# Designing a nanobody against a bacterial nucleotidyltransferase domain-containing protein

The target is a bacterial nucleotidyltransferase domain-containing protein.

Target sequence: MPTALEMKPEEWRKFKPGRKVATRAAQSKYLKKRRAKGLELAKKASLLLRQRYGAKRVVLFGSLARTKTFSSWSDIDLAAWGIAPDKFFSAVAAVTGLSPDFRIDLVEPDTCREAMKDSIQKHGIEI

Starting nanobody (both chains numbered sequentially): QVQLQESGGGLVQAGGSLRLSCAASGNTDRINYMGWYRQAPGKEREFVAAIFWNGIISYADSVKGRFTISRDNAKNTVYLQMNSLKPEDTAVYYCASNSLYYWGQGTQVTVSS

All structures were computed, and each mutation's effect was inferred from the modelled interface rather than measured.

## Design 1: D29R and N32Y

Combining D29R and N32Y in CDR1 gave a poorer predicted binder than the start, which remained the reference. Binder D29 had hydrogen-bonded through its backbone to target R113, while binder N32 only grazed target T111, C112, R113 and M116. The mutant could not be placed reliably. Charge repulsion near R113 or crowding by the tyrosine might have been responsible.

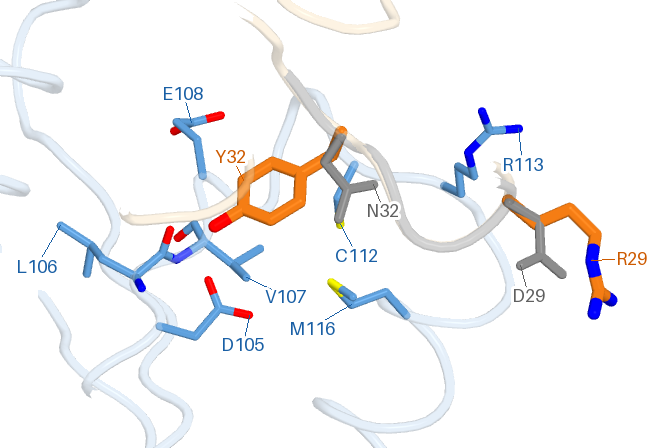
D29R and N32Y, laid onto the earlier pose near target E108, R113 and M116, with old side chains gray, new ones orange and target residues blue. Only one of the repeated predictions is pictured each time, with dashes for its possible hydrogen bonds; the text counts only contacts that most of the models share.

## Design 2: Y33F and F52A

Y33F in CDR1 with F52A in CDR2 was predicted to weaken binding. Both original rings lay against target F88 and F89. Binder Y33 also hydrogen-bonded to the backbone of target L106, and binder F52 reached target E108 and T111. Removing a hydroxyl and a whole ring together left no dependable pose, so their separate costs were unknown.

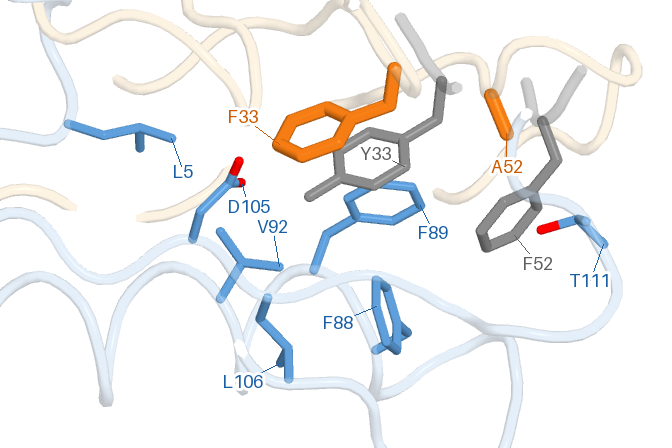
Y33F and F52A with target F88, F89, L106 and T111.

## Design 3: W53Q and Y101E

The design carrying W53Q in CDR2 and Y101E in CDR3 was a poorer predicted binder. Binder W53 had rested on target R113, and binder Y101 on target R103. Aromatic faces pair well with arginine, and the polar replacements may have lacked that broad surface, although the mutant's placement was too uncertain to tell.

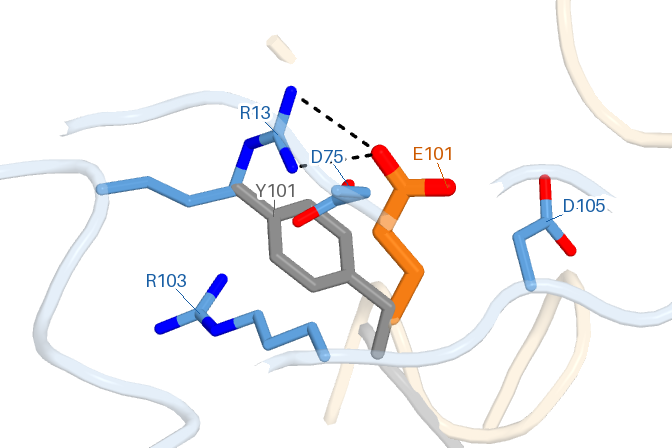
Y101E with target R13, D75, R103 and D105.

## Design 4: D29L

D29L alone was predicted to strengthen binding and became the reference. Where the aspartate had offered a backbone hydrogen bond, the leucine packed against target R113, whose long side chain has a nonpolar stretch.

The pose also shifted. Binder R30 gained a salt bridge to target D75, binder N54 a backbone-to-backbone hydrogen bond with target T111, and binder N98 packing on target D105. The benefit may therefore have extended well beyond the leucine.

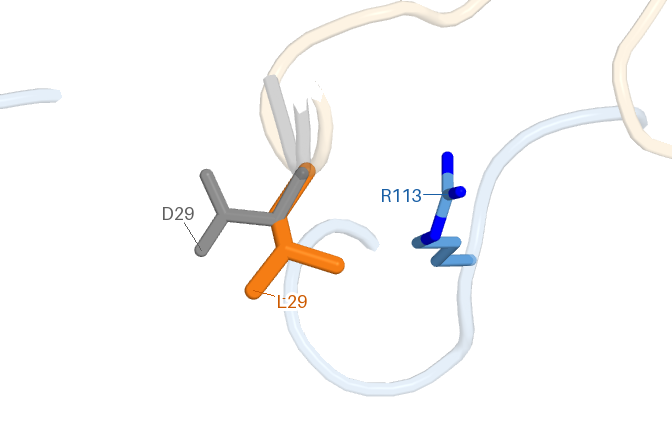
D29L beside target R113, with the old binder laid onto the new pose.

## Design 5: R30Y and S58A

Adding R30Y in CDR1 and S58A in CDR2 produced a better predicted binder, and both were carried forward. Binder R30 had formed salt bridges with target D75, D77 and D105, whereas the tyrosine settled against target loop residues F70, S71 and W73. Exposed salt bridges compete with water, so burying a ring can be a favorable exchange. Binder position 58 made only slight contact before and after.

As the pose moved, binder N32 left target V107 and E108 to pack on M116 and hydrogen-bond to the R113 backbone. Binder N98 gained contact with target W73, while binder L29 lost its packing on target R113. Neither mutation could be credited alone.

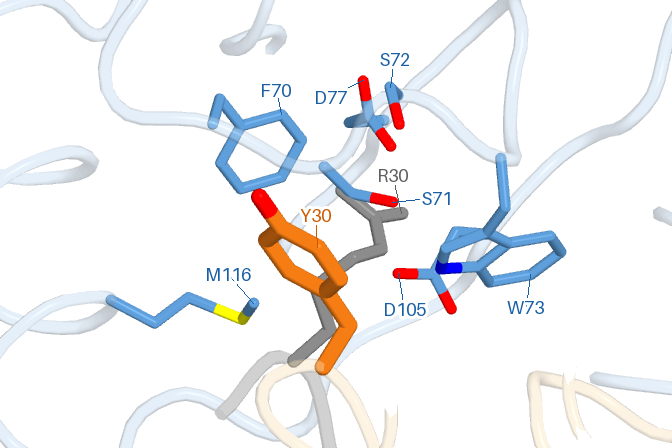
R30Y with target F70, S71, W73, D77 and D105.

## Design 6: Y33N

Y33N by itself was a much poorer predicted binder than the reference, design 5. The tyrosine had both packed on target F88 and F89 and hydrogen-bonded to the backbone of the strand residue L106. With asparagine, no convincing complex emerged. A short polar side chain probably could not cover the phenylalanines while reaching the strand.

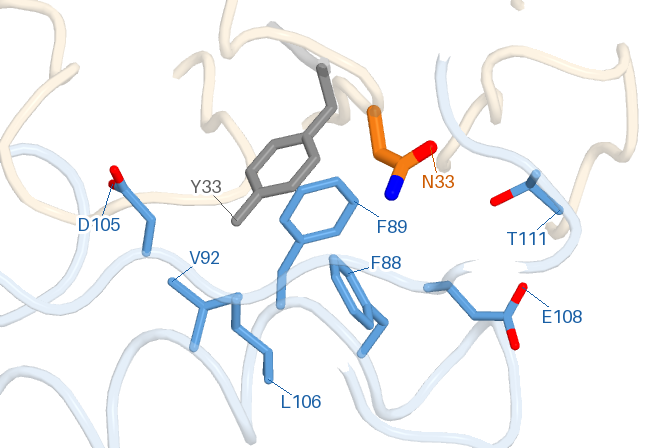
Y33N with target F88, F89 and L106.

## Design 7: Y33L and L100W

Pairing Y33L with L100W in CDR3 was predicted to weaken binding greatly. Leucine kept binder position 33 hydrophobic but had no group to bond with the target L106 backbone. Binder L100 had fitted against V92 and A93 on a target helix, where tryptophan may have been too bulky. The pose became uncertain, and either change could have caused this.

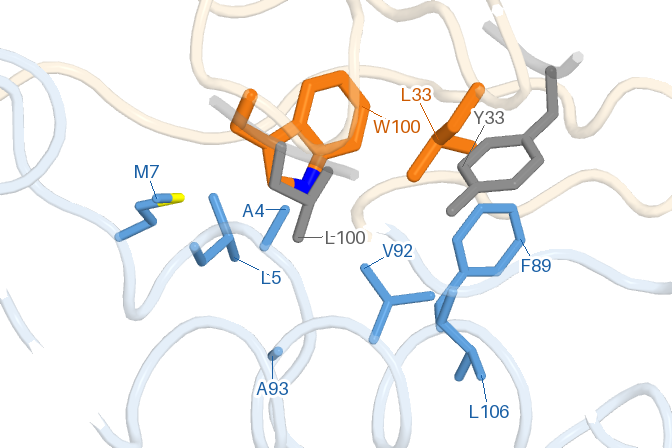
Y33L and L100W with target F89, V92, A93 and L106.

## Design 8: Y33N and Y102F

Y33N together with Y102F in CDR3 made a far poorer predicted binder. Binder Y102 had only brushed target W73 and R103, and the mutant had no reliable placement. Since Y33N alone had done the same, losing the tyrosine at target F88, F89 and L106 was a sufficient explanation.

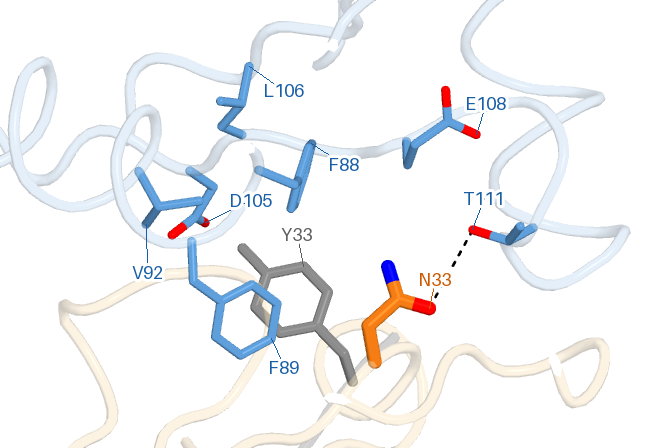
Y33N beside target F88, F89, V92 and L106.

## Design 9: F52H and L100I

Binding was predicted to weaken with F52H and L100I. The histidine kept contact with target F89 and added a hydrogen bond to T111, but lost the phenylalanine's packing on F88 and E108. The isoleucine left target V92 and A93 and merely skimmed R103.

In the shifted pose, binder framework residue Y37 engaged target F89 and A93, but binder T28 lost its backbone bond to target R113, and binder Y30 lost target F70 and S71. The new contacts apparently did not make up for the old.

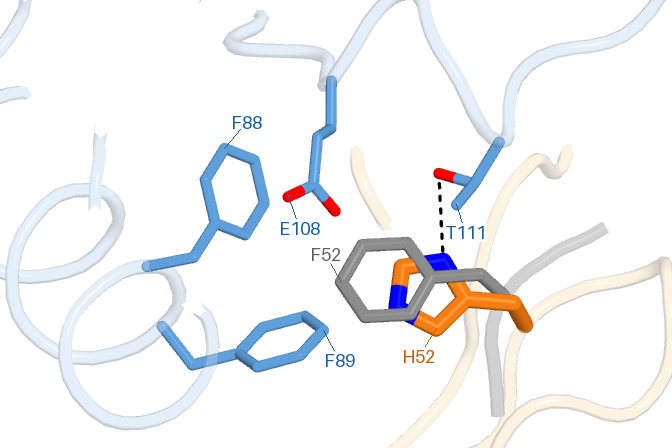
F52H with target F88, F89, E108 and T111.

## Design 10: N32D and S99H

N32D in CDR1 with S99H in CDR3 was predicted to weaken binding sharply. The aspartate preserved binder N32's contacts with target C112 and the R113 backbone, but not with M116. Binder S99 had hydrogen-bonded to target D105 and the L106 backbone, whereas histidine made only a backbone bond to target R103.

The pose shifted, with gains at target F89 and the same losses at binder T28 and Y30 as in design 9. Histidine may have been too large to sit against the strand, though the added charge at position 32 could also have mattered.

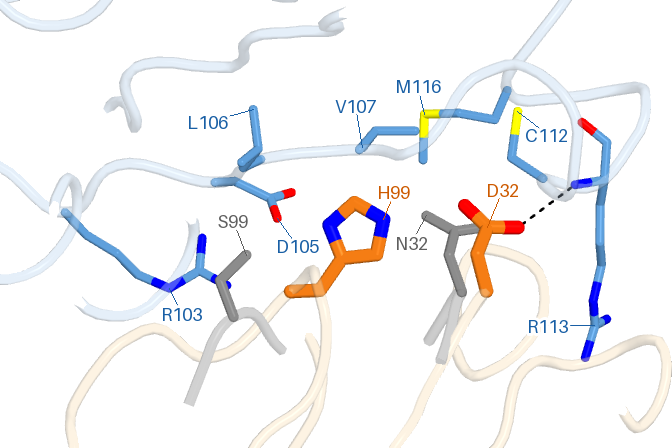
N32D and S99H with target R103, D105, L106, R113 and M116.

## Design 11: Y101Q

The single mutation Y101Q gave a poorer predicted binder. In the reference, binder Y101 packed on target W73, T96, R103 and I104 and hydrogen-bonded to the I104 backbone. Glutamine retained only R103. The binder shifted, bringing its A58 onto target F89 but taking its Y30 off target F70, S71 and W73. The tyrosine's breadth seemed to help hold this side of the interface, consistent with design 3.

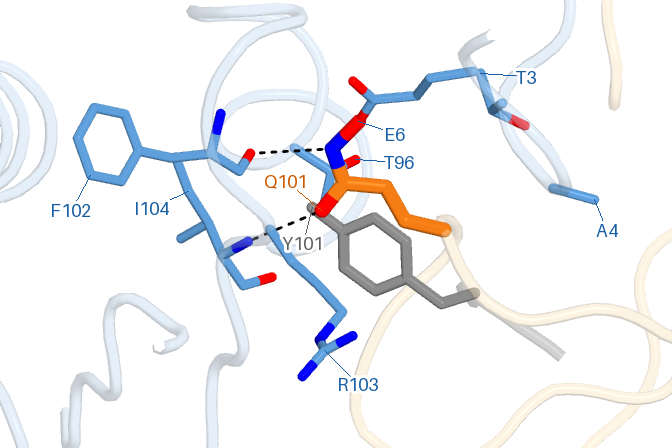
Y101Q with target T96, R103 and I104.

## Design 12: I31F and N98Y

A much poorer predicted binder resulted from I31F in CDR1 and N98Y in CDR3. Binder I31 had bonded to target R113 through its backbone, and binder N98 had lain against target W73. No trustworthy pose was found with the new rings. Either might have crowded the interface or distorted its own loop.

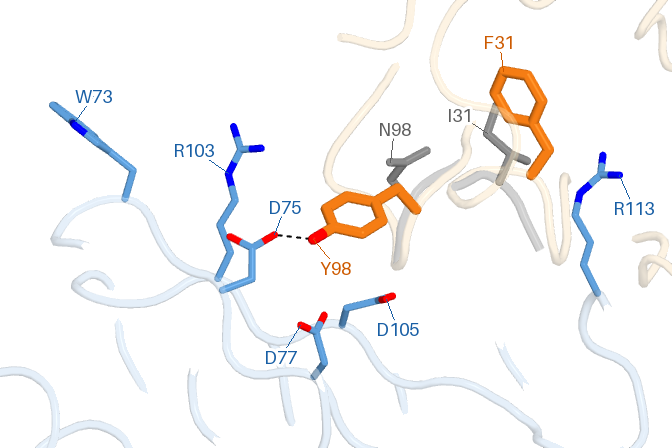
I31F and N98Y with target W73, D105 and R113.

## Design 13: I57A and Y102F

I57A in CDR2 with Y102F in CDR3 was predicted to strengthen binding, and this design became the reference. Binder position 57 had no consistent target contact with either side chain, and binder F102 brushed target W73 and R103 just as the tyrosine had. Next to the first mutation, binder A58 gained packing on target F89, but the contacts did not otherwise explain the improvement. Y102F had also appeared in design 8, a reminder that a poor pair need not rule out both members.

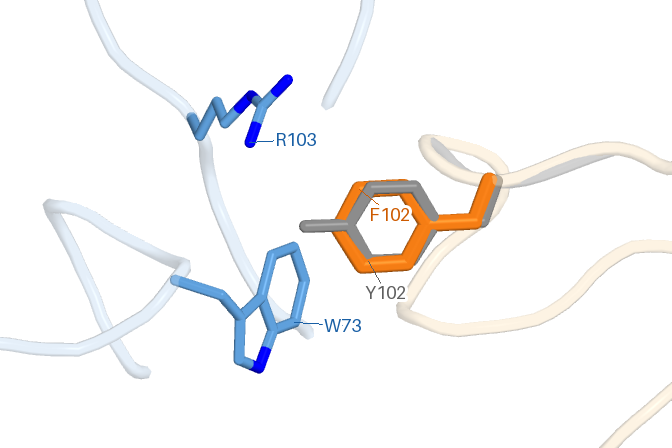
Y102F with target W73 and R103.

## Design 14: Y30L and Y33E

Against the new reference, Y30L with Y33E was a poorer predicted binder. Binder Y30's packing on target W73 dwindled to light contact with S72 and W73. Glutamate at binder position 33 still met target F89 but lost F88 and the L106 backbone bond. Binder Y101 also lost target T96 and its bond to the I104 backbone. Reduced aromatic packing and a charge beside a hydrophobic patch were both plausible costs.

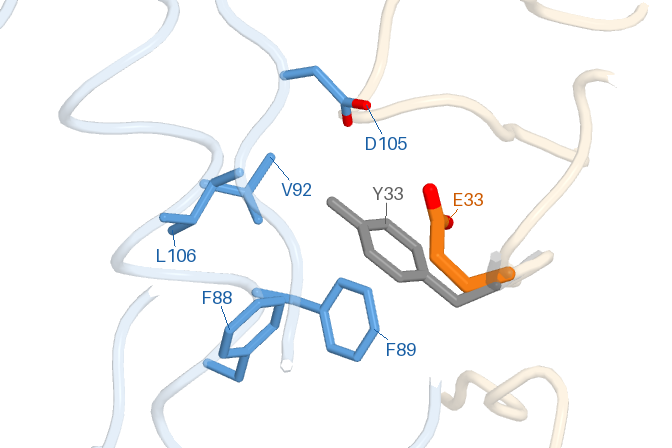
Y33E with target F88, F89 and L106.

## Design 15: F52Y

Although it added only a hydroxyl, F52Y was predicted to weaken binding substantially. The ring still packed on target F89, E108 and T111, but no longer on F88. Binder N32 lost target C112 and its bond to the R113 backbone, and binder D61 came close to the similarly charged target D86. As with histidine in design 9, a more polar ring lost F88, suggesting that this site suited plain phenylalanine.

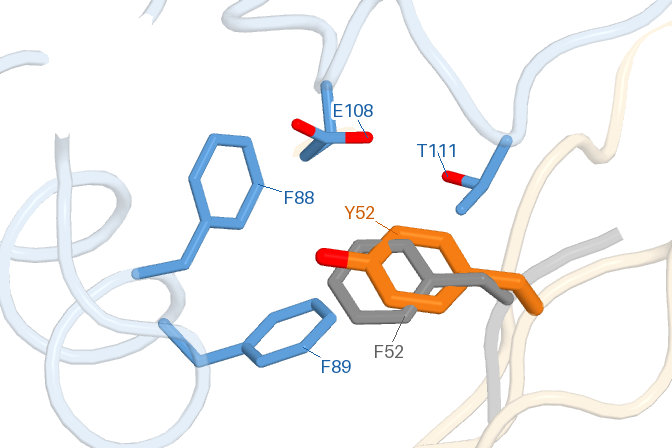
F52Y with target F88, F89, E108 and T111.

## Design 16: Y30I and S99F

Y30I combined with S99F gave a far poorer predicted binder. The isoleucine kept binder Y30's contact with target W73. The phenylalanine lost the serine's hydrogen bonds to target D105 and L106 and found no lasting contact instead. Binder N32 also lost target M116, and binder L100 lost target A93. Position 99 was the likelier cause, although neither this design nor design 10 changed it alone.

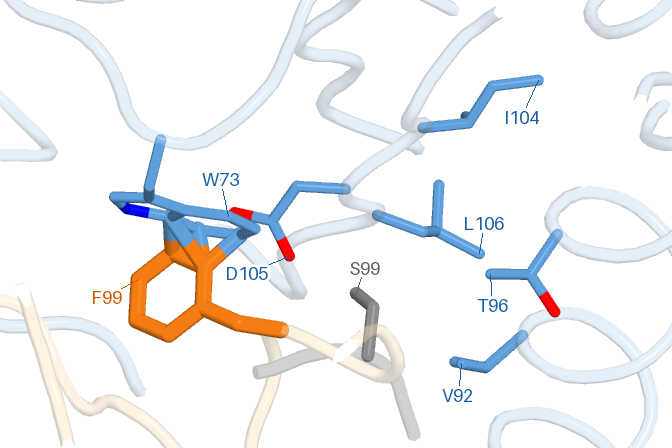
Y30I and S99F with target W73, D105 and L106.

## The final design

Design 13 was the best overall, carrying D29L, R30Y, I57A, S58A and Y102F. It was a far better predicted binder than the start, with moderate confidence in its modelled interface.

Final sequence: QVQLQESGGGLVQAGGSLRLSCAASGNTLYINYMGWYRQAPGKEREFVAAIFWNGIAAYADSVKGRFTISRDNAKNTVYLQMNSLKPEDTAVYYCASNSLYFWGQGTQVTVSS

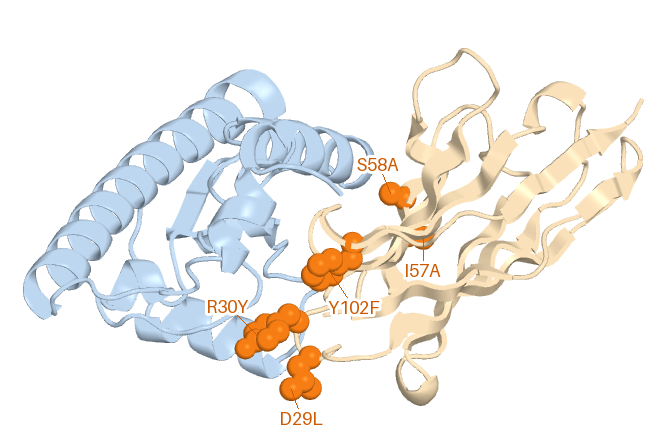
The whole final complex, with the target pale blue, the binder pale orange and side chains that differ from the start as orange spheres.

## What this target wants from a binder

The predictions favored aromatic cover for target F88 and F89. Tyrosine at binder position 33 supplied a ring and a hydrogen bond to the target L106 backbone, while position 52 did best with phenylalanine. Binder F47, A50 and A58 added packing on target F89.

In CDR3, the models favored a small hydrogen-bonding serine at 99 for target D105 and L106, and leucine at 100 for target V92 and A93. Tyrosine at 101 spanned target W73, T96 and R103 and bonded to the I104 backbone.

Target R113 was held by backbone bonds from binder T28, L29 and I31, a hydrogen bond from N32 and packing from W53, with binder N54 bonded to nearby target T111. Leucine was preferred to aspartate at binder position 29, and the best designs placed a tyrosine at 30 against target W73.

The predictions argued against replacing binder Y33, making position 52 more polar or trading Y101 for a flexible polar side chain. Large rings at binder positions 31, 98, 99 and 100 also fared poorly, though each was tested only alongside another mutation.